# Reading a nanobody's interface with a bacterial four-helix bundle protein

The starting design is a 126-residue nanobody that lays all three CDR loops against its target, a bacterial four-helix bundle protein. All structures and binding effects here are computed, with no bench measurements behind them.

Target sequence: MFIAYEIAKELIVSLRPIVPAIKRHDADLADQLRRAAQSVLLNLGEGKKFANGNRRKHYEIAQGSANEVKAALDAAEAWGWLEVRGAEWALVDRLLAVLWKLTHAPSIQQLAPRKRP

Starting binder: QVQLQESGGGLVQAGGSLRLSCAASGNTSNIFLTGWYRQAPGKERELVASITRSGSTNYADSVKGRFTISRDNAKNTVYLQMNSLKPEDTAVYYCAALSVQDITGDEDYVKDFTYWGQGTQVTVSS

Structure prediction before any mutation:
Amino acid sequence: MFIAYEIAKELIVSLRPIVPAIKRHDADLADQLRRAAQSVLLNLGEGKKFANGNRRKHYEIAQGSANEVKAALDAAEAWGWLEVRGAEWALVDRLLAVLWKLTHAPSIQQLAPRKRP
Amino acid sequence: QVQLQESGGGLVQAGGSLRLSCAASGNTSNIFLTGWYRQAPGKERELVASITRSGSTNYADSVKGRFTISRDNAKNTVYLQMNSLKPEDTAVYYCAALSVQDITGDEDYVKDFTYWGQGTQVTVSS
């Protein structure tokens, strides 16, 4: 299972009610949010096909798009257009953390196993 | 904060079927992934199947085509339909869940789940 890809899918699902809520106030911001979220998923799908610098390039594009999702959510919240934080905030936070690892991680042979909680 | 309760295990003849249920209670809104693990005596625990909140599924090769994972979001319950059972499927089956906050990311991932059920015995007689 490619966890970053699955997080990106769940993020899009969580944004289904958010995009229309923003669109009522600012259609351009809503469109930016939608396009950025889709760009994350598409670039993760493309990057996974490679094992070289093209993989990192696509993951870096996905990372930039995920930052754009975060910024659009921040802007909508700052304007008071969003009532309550939902799962989208936790999902975008975890997606950014995973993307940082994908774009800066050493080889898998150098990674220590995750400790159990 | 999340509790998982398995049910549906038991004794069945080879070629038979069982349906396992995993009911989740507590703060279930943050569950990202739910899975079934099994552990036979003297063996390591292995992932059998998993399902995301949106319905994406993953299966161990040994159970593909025989087992089906599904979820009922209204009941906060995940099911494992086990068909064409073999004696090799004999194990304690555990439900496990991963919260969004506990996701740790690498591409070859989900090695540790946050919450675990107590397990239900499945015994397949020849």

Numbering is sequential along each chain, so it differs from antibody schemes. In CDR1, Phe32 rests on target Ile3, Glu6, Ile7 and Glu10, and Leu33 on target Met1. In CDR2, Thr52, Ser54 and Ser56 hydrogen-bond to the target's Glu6, Lys9 and Glu10 patch. CDR3 sets Val100 against target Ala90 and Leu91, and Ile103 against target Ile7 and Arg94. Its Glu107 forms salt bridges with target Lys48 and Arg55.

Every mutation is in the binder, and each mutant is built on and compared with the template, the best design so far.

## p.Ser54Lys and p.Ile103Ala

With these mutations in place, the binder is predicted to fall far below the template, and no reliable pose emerges. Ser54 has side-chain and backbone hydrogen bonds to target Glu10, where lysine may be too long despite its complementary charge. Alanine gives up most of the bulk that Ile103 presses against target Ile7 and Arg94. Either could be responsible.

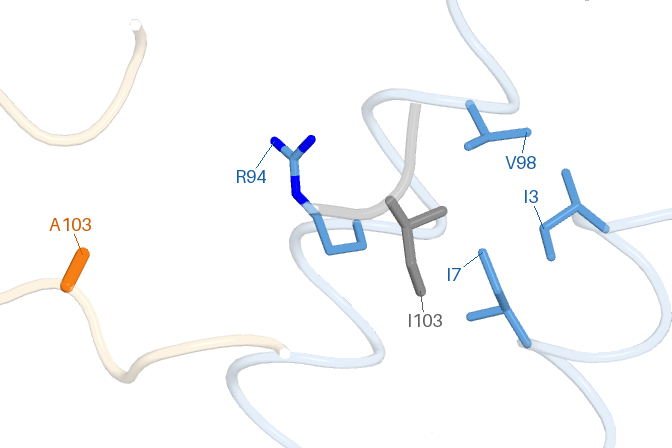
Close-up of p.Ile103Ala laid onto the earlier pose near target Ile7 and Arg94, with the old side chain gray, the new one orange and target residues blue. Only one of the repeated predictions is pictured each time, with dashes for its possible hydrogen bonds; the description keeps to bonds found in a majority of the models.

## p.Ser56Asn and p.Asp112Ala

This pair makes predicted binding much weaker, with no dependable placement. Ser56 hydrogen-bonds to target Glu6 and Lys9, and asparagine's longer reach may not suit that geometry. Alanine also cannot replace Asp112's salt bridge to target Arg116.

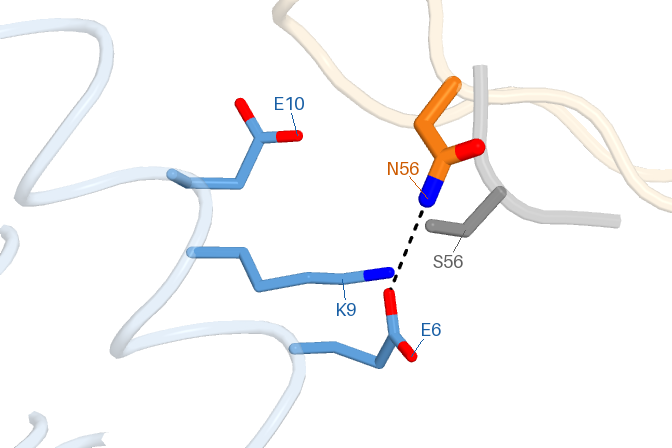
Position of p.Ser56Asn beside target Glu6, Lys9 and Glu10.

## p.Arg53Pro, p.Ser56Val and p.Asp106Asn

The model says these three badly weaken the interface. Valine has no hydroxyl, so position 56 loses its bonds to target Glu6 and Lys9. Positions 53 and 106 make little contact before or after, though proline could constrain CDR2. The pose shifts, costing Ser54 its backbone bond to target Glu10 and Val100 its packing on target Ala90 and Leu91.

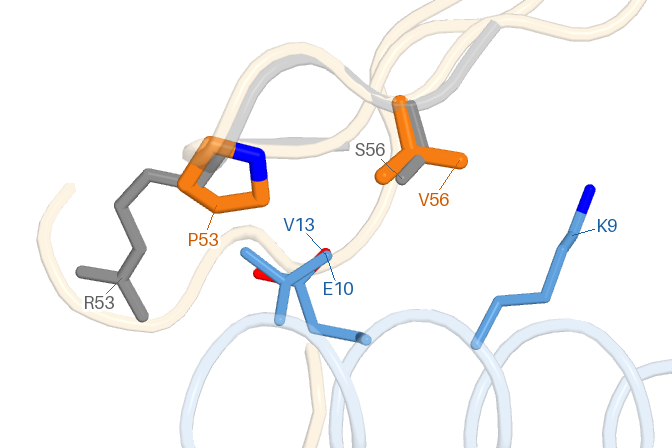
p.Ser56Val and p.Arg53Pro near target Lys9, Glu10 and Val13, with the old binder laid onto the new pose.

## p.Ile103Phe and p.Tyr109Asn

Carrying this pair, the binder underperforms the template in the prediction. Phe103 keeps the backbone bond to target Arg94 and packs on target Ile3, Ile7 and Val98, but no longer on Arg94. Position 109 only grazes target Met1 either way. Thr52 loses its bond to target Glu10, so the larger ring may be unsettling other parts of the interface.

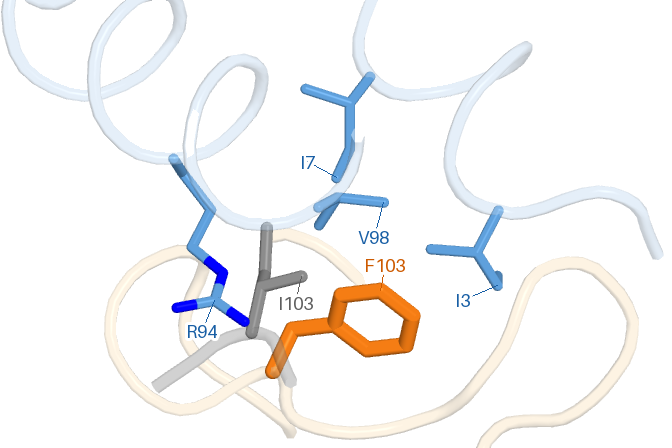
p.Ile103Phe among target Ile3, Ile7, Arg94 and Val98.

## p.Leu33Gln, p.Ile103Lys and p.Gly105Ile

These mutations leave the binder far weaker in predicted binding and without a credible pose. Glutamine puts a polar group where Leu33 meets target Met1, and lysine brings positive charge next to target Arg94. Both look unfavorable, but Gly105, which only brushes target Ile3 and Val98, also gains bulk, so the cause is unresolved.

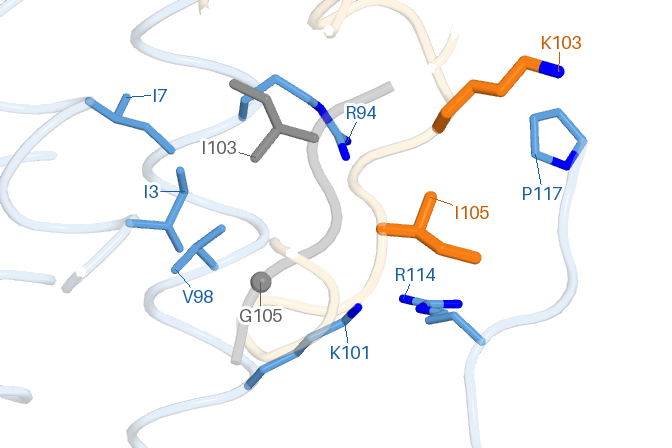
p.Ile103Lys and p.Gly105Ile laid onto the earlier pose, near target Ile7, Arg94, Val98 and Lys101.

## p.Asp106Ile and p.Tyr109Leu

According to the model, this pair weakens the interface. Asp106 makes only glancing contact, whereas Ile106 packs on target Lys101 and Leu102. Leu109 stays marginal at target Met1. Meanwhile, Glu107 loses its contacts with target Phe2, Lys48 and Tyr59, suggesting that the loop rearranges to accommodate the new side chains.

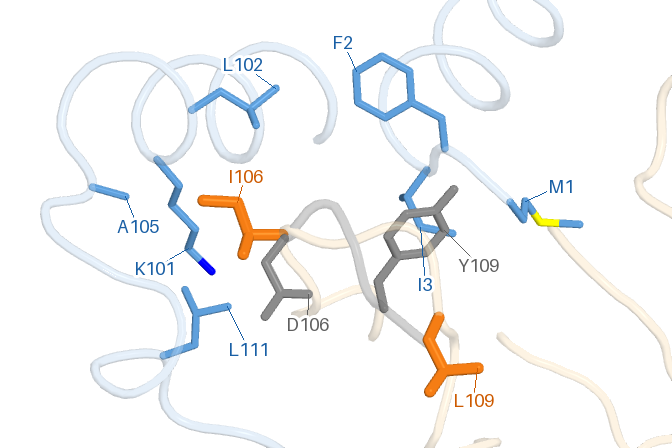
p.Asp106Ile and p.Tyr109Leu with target Met1, Lys101 and Leu102.

## p.Gly105Gln and p.Tyr109Val

With both in place, the binder is expected to roughly match the template, which stays. Gln105 gains packing on target Lys101, while Val109 drops the faint contact with target Met1. Glu107 loses the same contacts as in the previous mutant, so that loss alone probably does not explain the earlier decline.

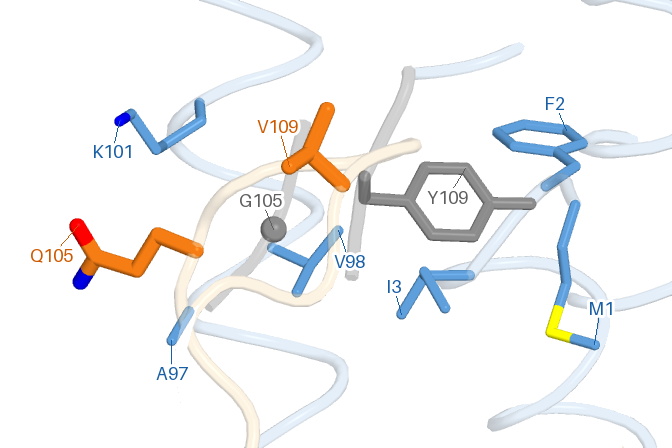
p.Tyr109Val and p.Gly105Gln with target Met1, Val98 and Lys101.

## p.Arg53Asn, p.Val100Ile and p.Gly105Leu

This combination strengthens predicted binding and becomes the template. Ile100 retains target Ala90 and Leu91, and its extra carbon extends the packing to Arg94. Leu105 covers target Arg94, Ala97 and Val98, a surface glycine scarcely reaches. Asn53, like the arginine before it, only skims target Glu10.

The pose shifts, and Asp106 gains a salt bridge to target Lys101 while Glu107 loses its bridge to Lys48. Better nonpolar coverage is a plausible explanation, since arginine's long stem is itself a packing surface, but no mutation is isolated.

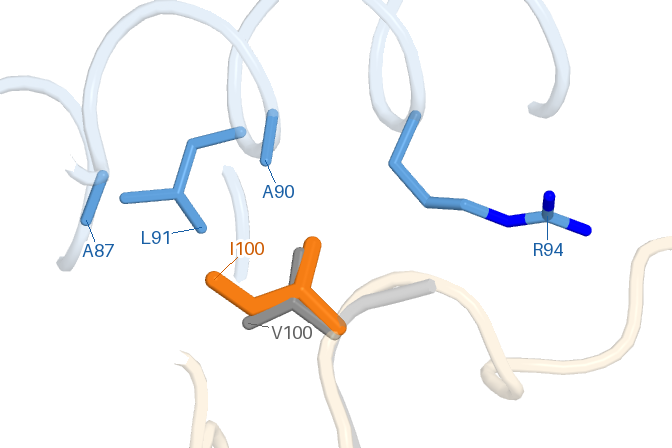
p.Val100Ile beside target Ala90, Leu91 and Arg94.

## p.Ser56Ala, p.Ile100Leu and p.Asp108Asn

The model has these sharply weakening the interface. Leu100 keeps isoleucine's partners and adds target Ile7, and position 108 remains peripheral. Ala56, however, cannot hydrogen-bond to target Glu6 and Lys9, and the shifted pose breaks Asp106's bridge to target Lys101. All three Ser56 replacements accompany large predicted losses, which makes that serine the leading suspect.

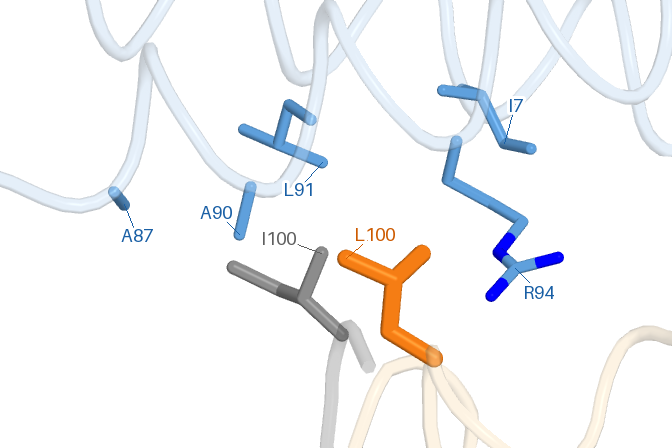
p.Ile100Leu with target Ile7, Ala90, Leu91 and Arg94.

## p.Thr52Tyr and p.Leu105Trp

With this pair, the binder is predicted to trail the template badly, and its placement is uncertain. Thr52 both packs on and hydrogen-bonds to target Glu10, while tyrosine holds its hydroxyl much farther out. Tryptophan is also considerably larger than the leucine lying on target Arg94, Ala97 and Val98. This mutant alone cannot separate the two effects.

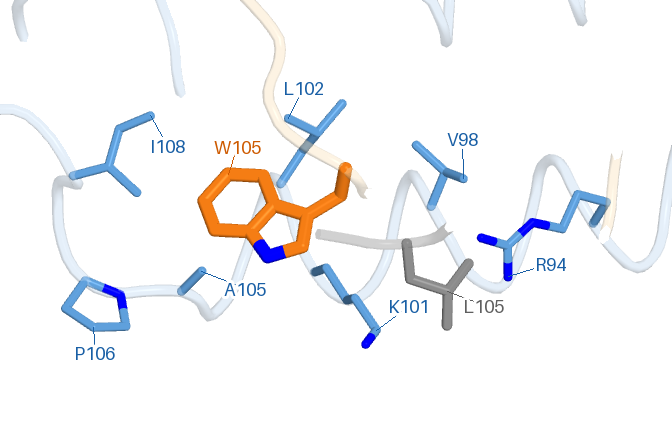
p.Leu105Trp near target Arg94, Val98 and Lys101.

## p.Leu33Ala and p.Leu105Ile

These mutations lower the binder's predicted affinity. Ala33 no longer holds target Met1. Ile105 packs on target Lys101 in place of leucine's Arg94, Ala97 and Val98. Isoleucine branches closer to the backbone, which may explain why an equally large side chain covers a different patch.

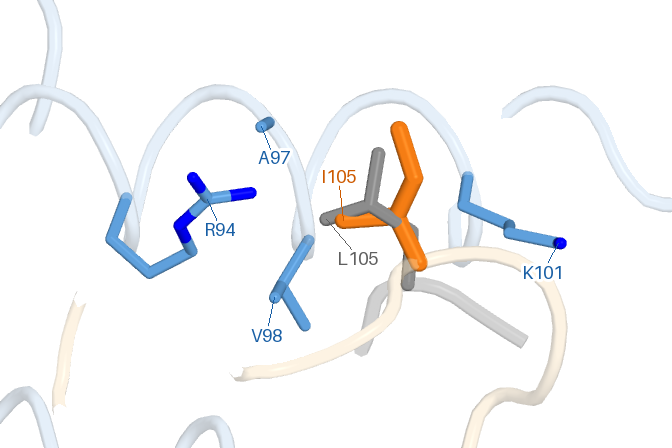
p.Leu105Ile alongside target Arg94, Ala97, Val98 and Lys101.

## p.Thr104Pro and p.Leu105Trp

The model says this pair strengthens the interface, and it becomes the template. Trp105 moves along the helix to target Ala97, Trp100 and Lys101, although Asp106 loses its salt bridge. Position 104 trades a light touch on target Arg94 for one on Val98, so any benefit from proline may come from stiffening the loop. Since Trp105 is tolerated here, Tyr52 looks the likelier problem in the earlier pairing.

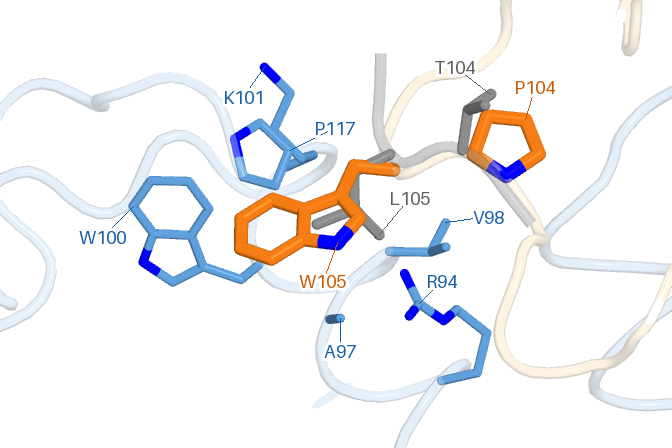
p.Leu105Trp and p.Thr104Pro with target Ala97, Val98, Trp100 and Lys101.

## p.Ser54His and p.Asp106Tyr

Once these are in, the binder is predicted to underperform the template. His54 preserves serine's bonds to target Glu10 and adds packing on Glu10 and Val13, while Thr52 stops packing on Glu10. Tyr106 reaches target Lys101 no better than aspartate does. Crowding in CDR2 is possible, but the contacts do not clearly explain the decline.

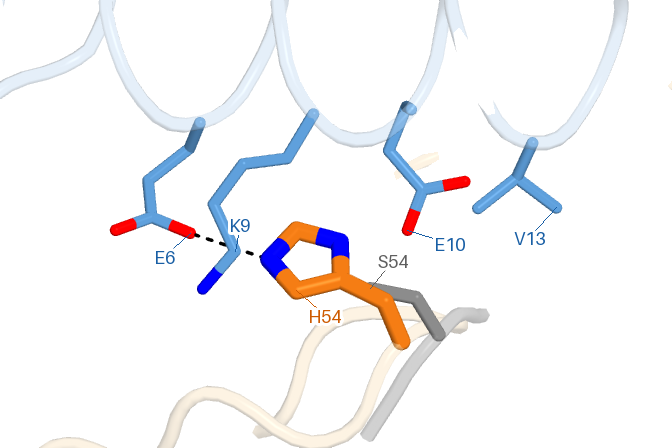
p.Ser54His next to target Glu10 and Val13.

## p.Trp105Leu and p.Asp106Trp

Together these raise predicted affinity, giving a new template. Leu105 returns to target Arg94, Ala97 and Val98. Trp106 packs on target Lys101, which aspartate only grazes, and on target Ala105. Pro104 now packs on target Ile3, and Asp108 hydrogen-bonds to that residue's backbone. The two mutations appear to divide the work, with leucine covering the nearer patch and the broad indole ring lying against the lysine farther along.

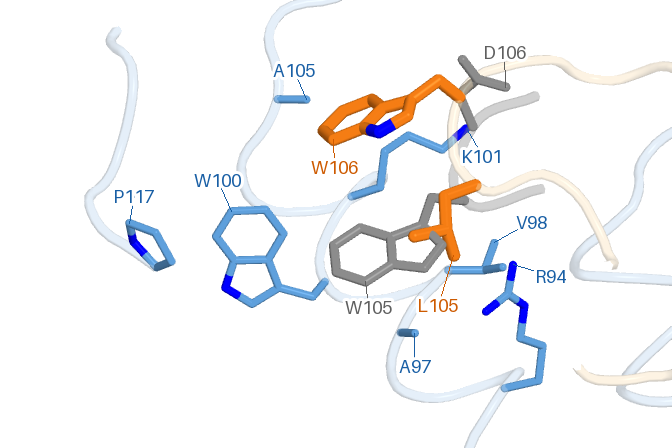
p.Trp105Leu and p.Asp106Trp along target Arg94, Ala97, Val98, Lys101 and Ala105.

## p.Ile103Gln and p.Trp106Gln

In the model, these severely weaken the interface and leave no trustworthy pose. Ile103's contacts with target Ile7 and Arg94 and Trp106's with target Lys101 and Ala105 are largely packing. Flexible, polar glutamine is probably a poor substitute at one or both sites.

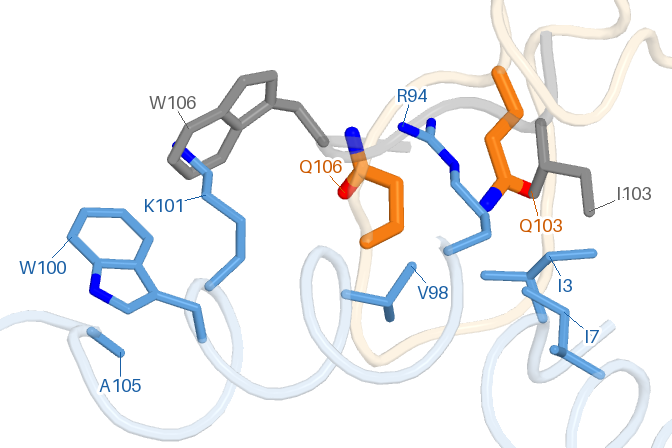
p.Ile103Gln and p.Trp106Gln near target Ile7, Arg94, Lys101 and Ala105.

## p.Phe32Trp and p.Asp108Lys

With these changes, the binder is computed to fall well short of the template, again without a settled pose. Phe32 sits against target Glu6, Ile7 and Glu10, where a larger ring may not fit. Asp108 packs on target Met1 and Phe2 and bonds to the Ile3 backbone. Lysine's side chain cannot accept that hydrogen bond and may be repelled by the target's amino terminus.

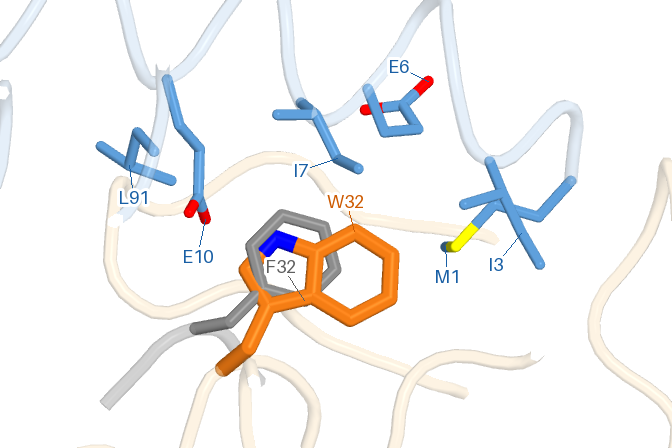
p.Phe32Trp among target Ile3, Glu6, Ile7 and Glu10.

## p.Leu33Tyr and p.Thr52Lys

This pair greatly reduces predicted binding. Tyr33 loses leucine's contact with target Met1. Lys52 gains a salt bridge to target Glu6 but gives up threonine's hydrogen bond to Glu10. Ser56 also loses its bonds to target Glu6 and Lys9, so the new charge pair seems to come at the expense of the existing network.

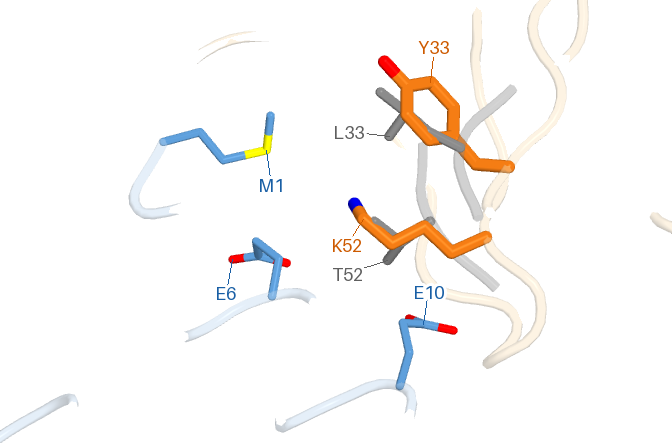
p.Thr52Lys and p.Leu33Tyr with target Met1, Glu6 and Glu10.

## What this target wants from a binder

The best design carries p.Arg53Asn, p.Val100Ile, p.Thr104Pro, p.Gly105Leu and p.Asp106Trp. It is predicted to bind far better than the starting nanobody, with a confidently modelled interface.

Final binder: QVQLQESGGGLVQAGGSLRLSCAASGNTSNIFLTGWYRQAPGKERELVASITNSGSTNYADSVKGRFTISRDNAKNTVYLQMNSLKPEDTAVYYCAALSIQDIPLWEDYVKDFTYWGQGTQVTVSS

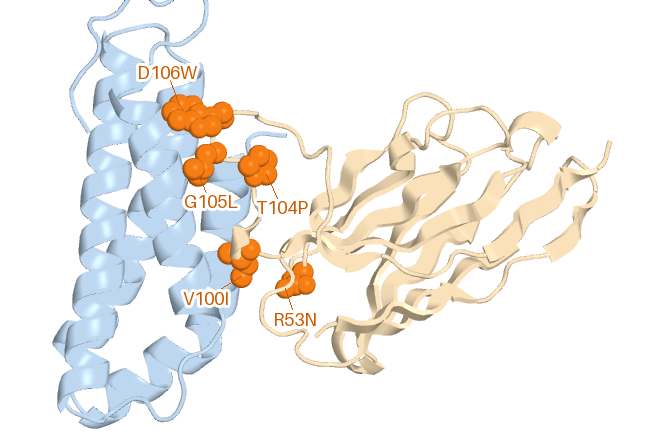
The whole final complex, with the target pale blue, the binder pale orange and side chains that differ from the start as orange spheres.

At the target's Glu6, Lys9 and Glu10 patch, the predictions favor small hydroxyl side chains at binder positions 52, 54 and 56, supported by Asn53's backbone bond to Glu10. Nearby, they favor keeping Phe32 on target Ile7 and Leu33 on target Met1, with Asp108 accepting a bond from the target's Ile3 backbone.

Along the target helix from Ala90 onward, they favor closely fitted hydrophobic side chains in CDR3. Ile100, Ile103 and Leu105 surround target Arg94, which also bonds to the backbone of binder Gln101 and Ile103. Pro104 rests on target Ile3, and Trp106 covers target Lys101 and Ala105.

The predictions argue against replacing Ile103 or Leu33, removing Ser56's hydroxyl, or putting long or bulky residues at 52 and 54, even when their charge complements the target. Because every mutant combines mutations, these preferences are inferred from recurring patterns, and extra contacts alone do not guarantee better predicted binding.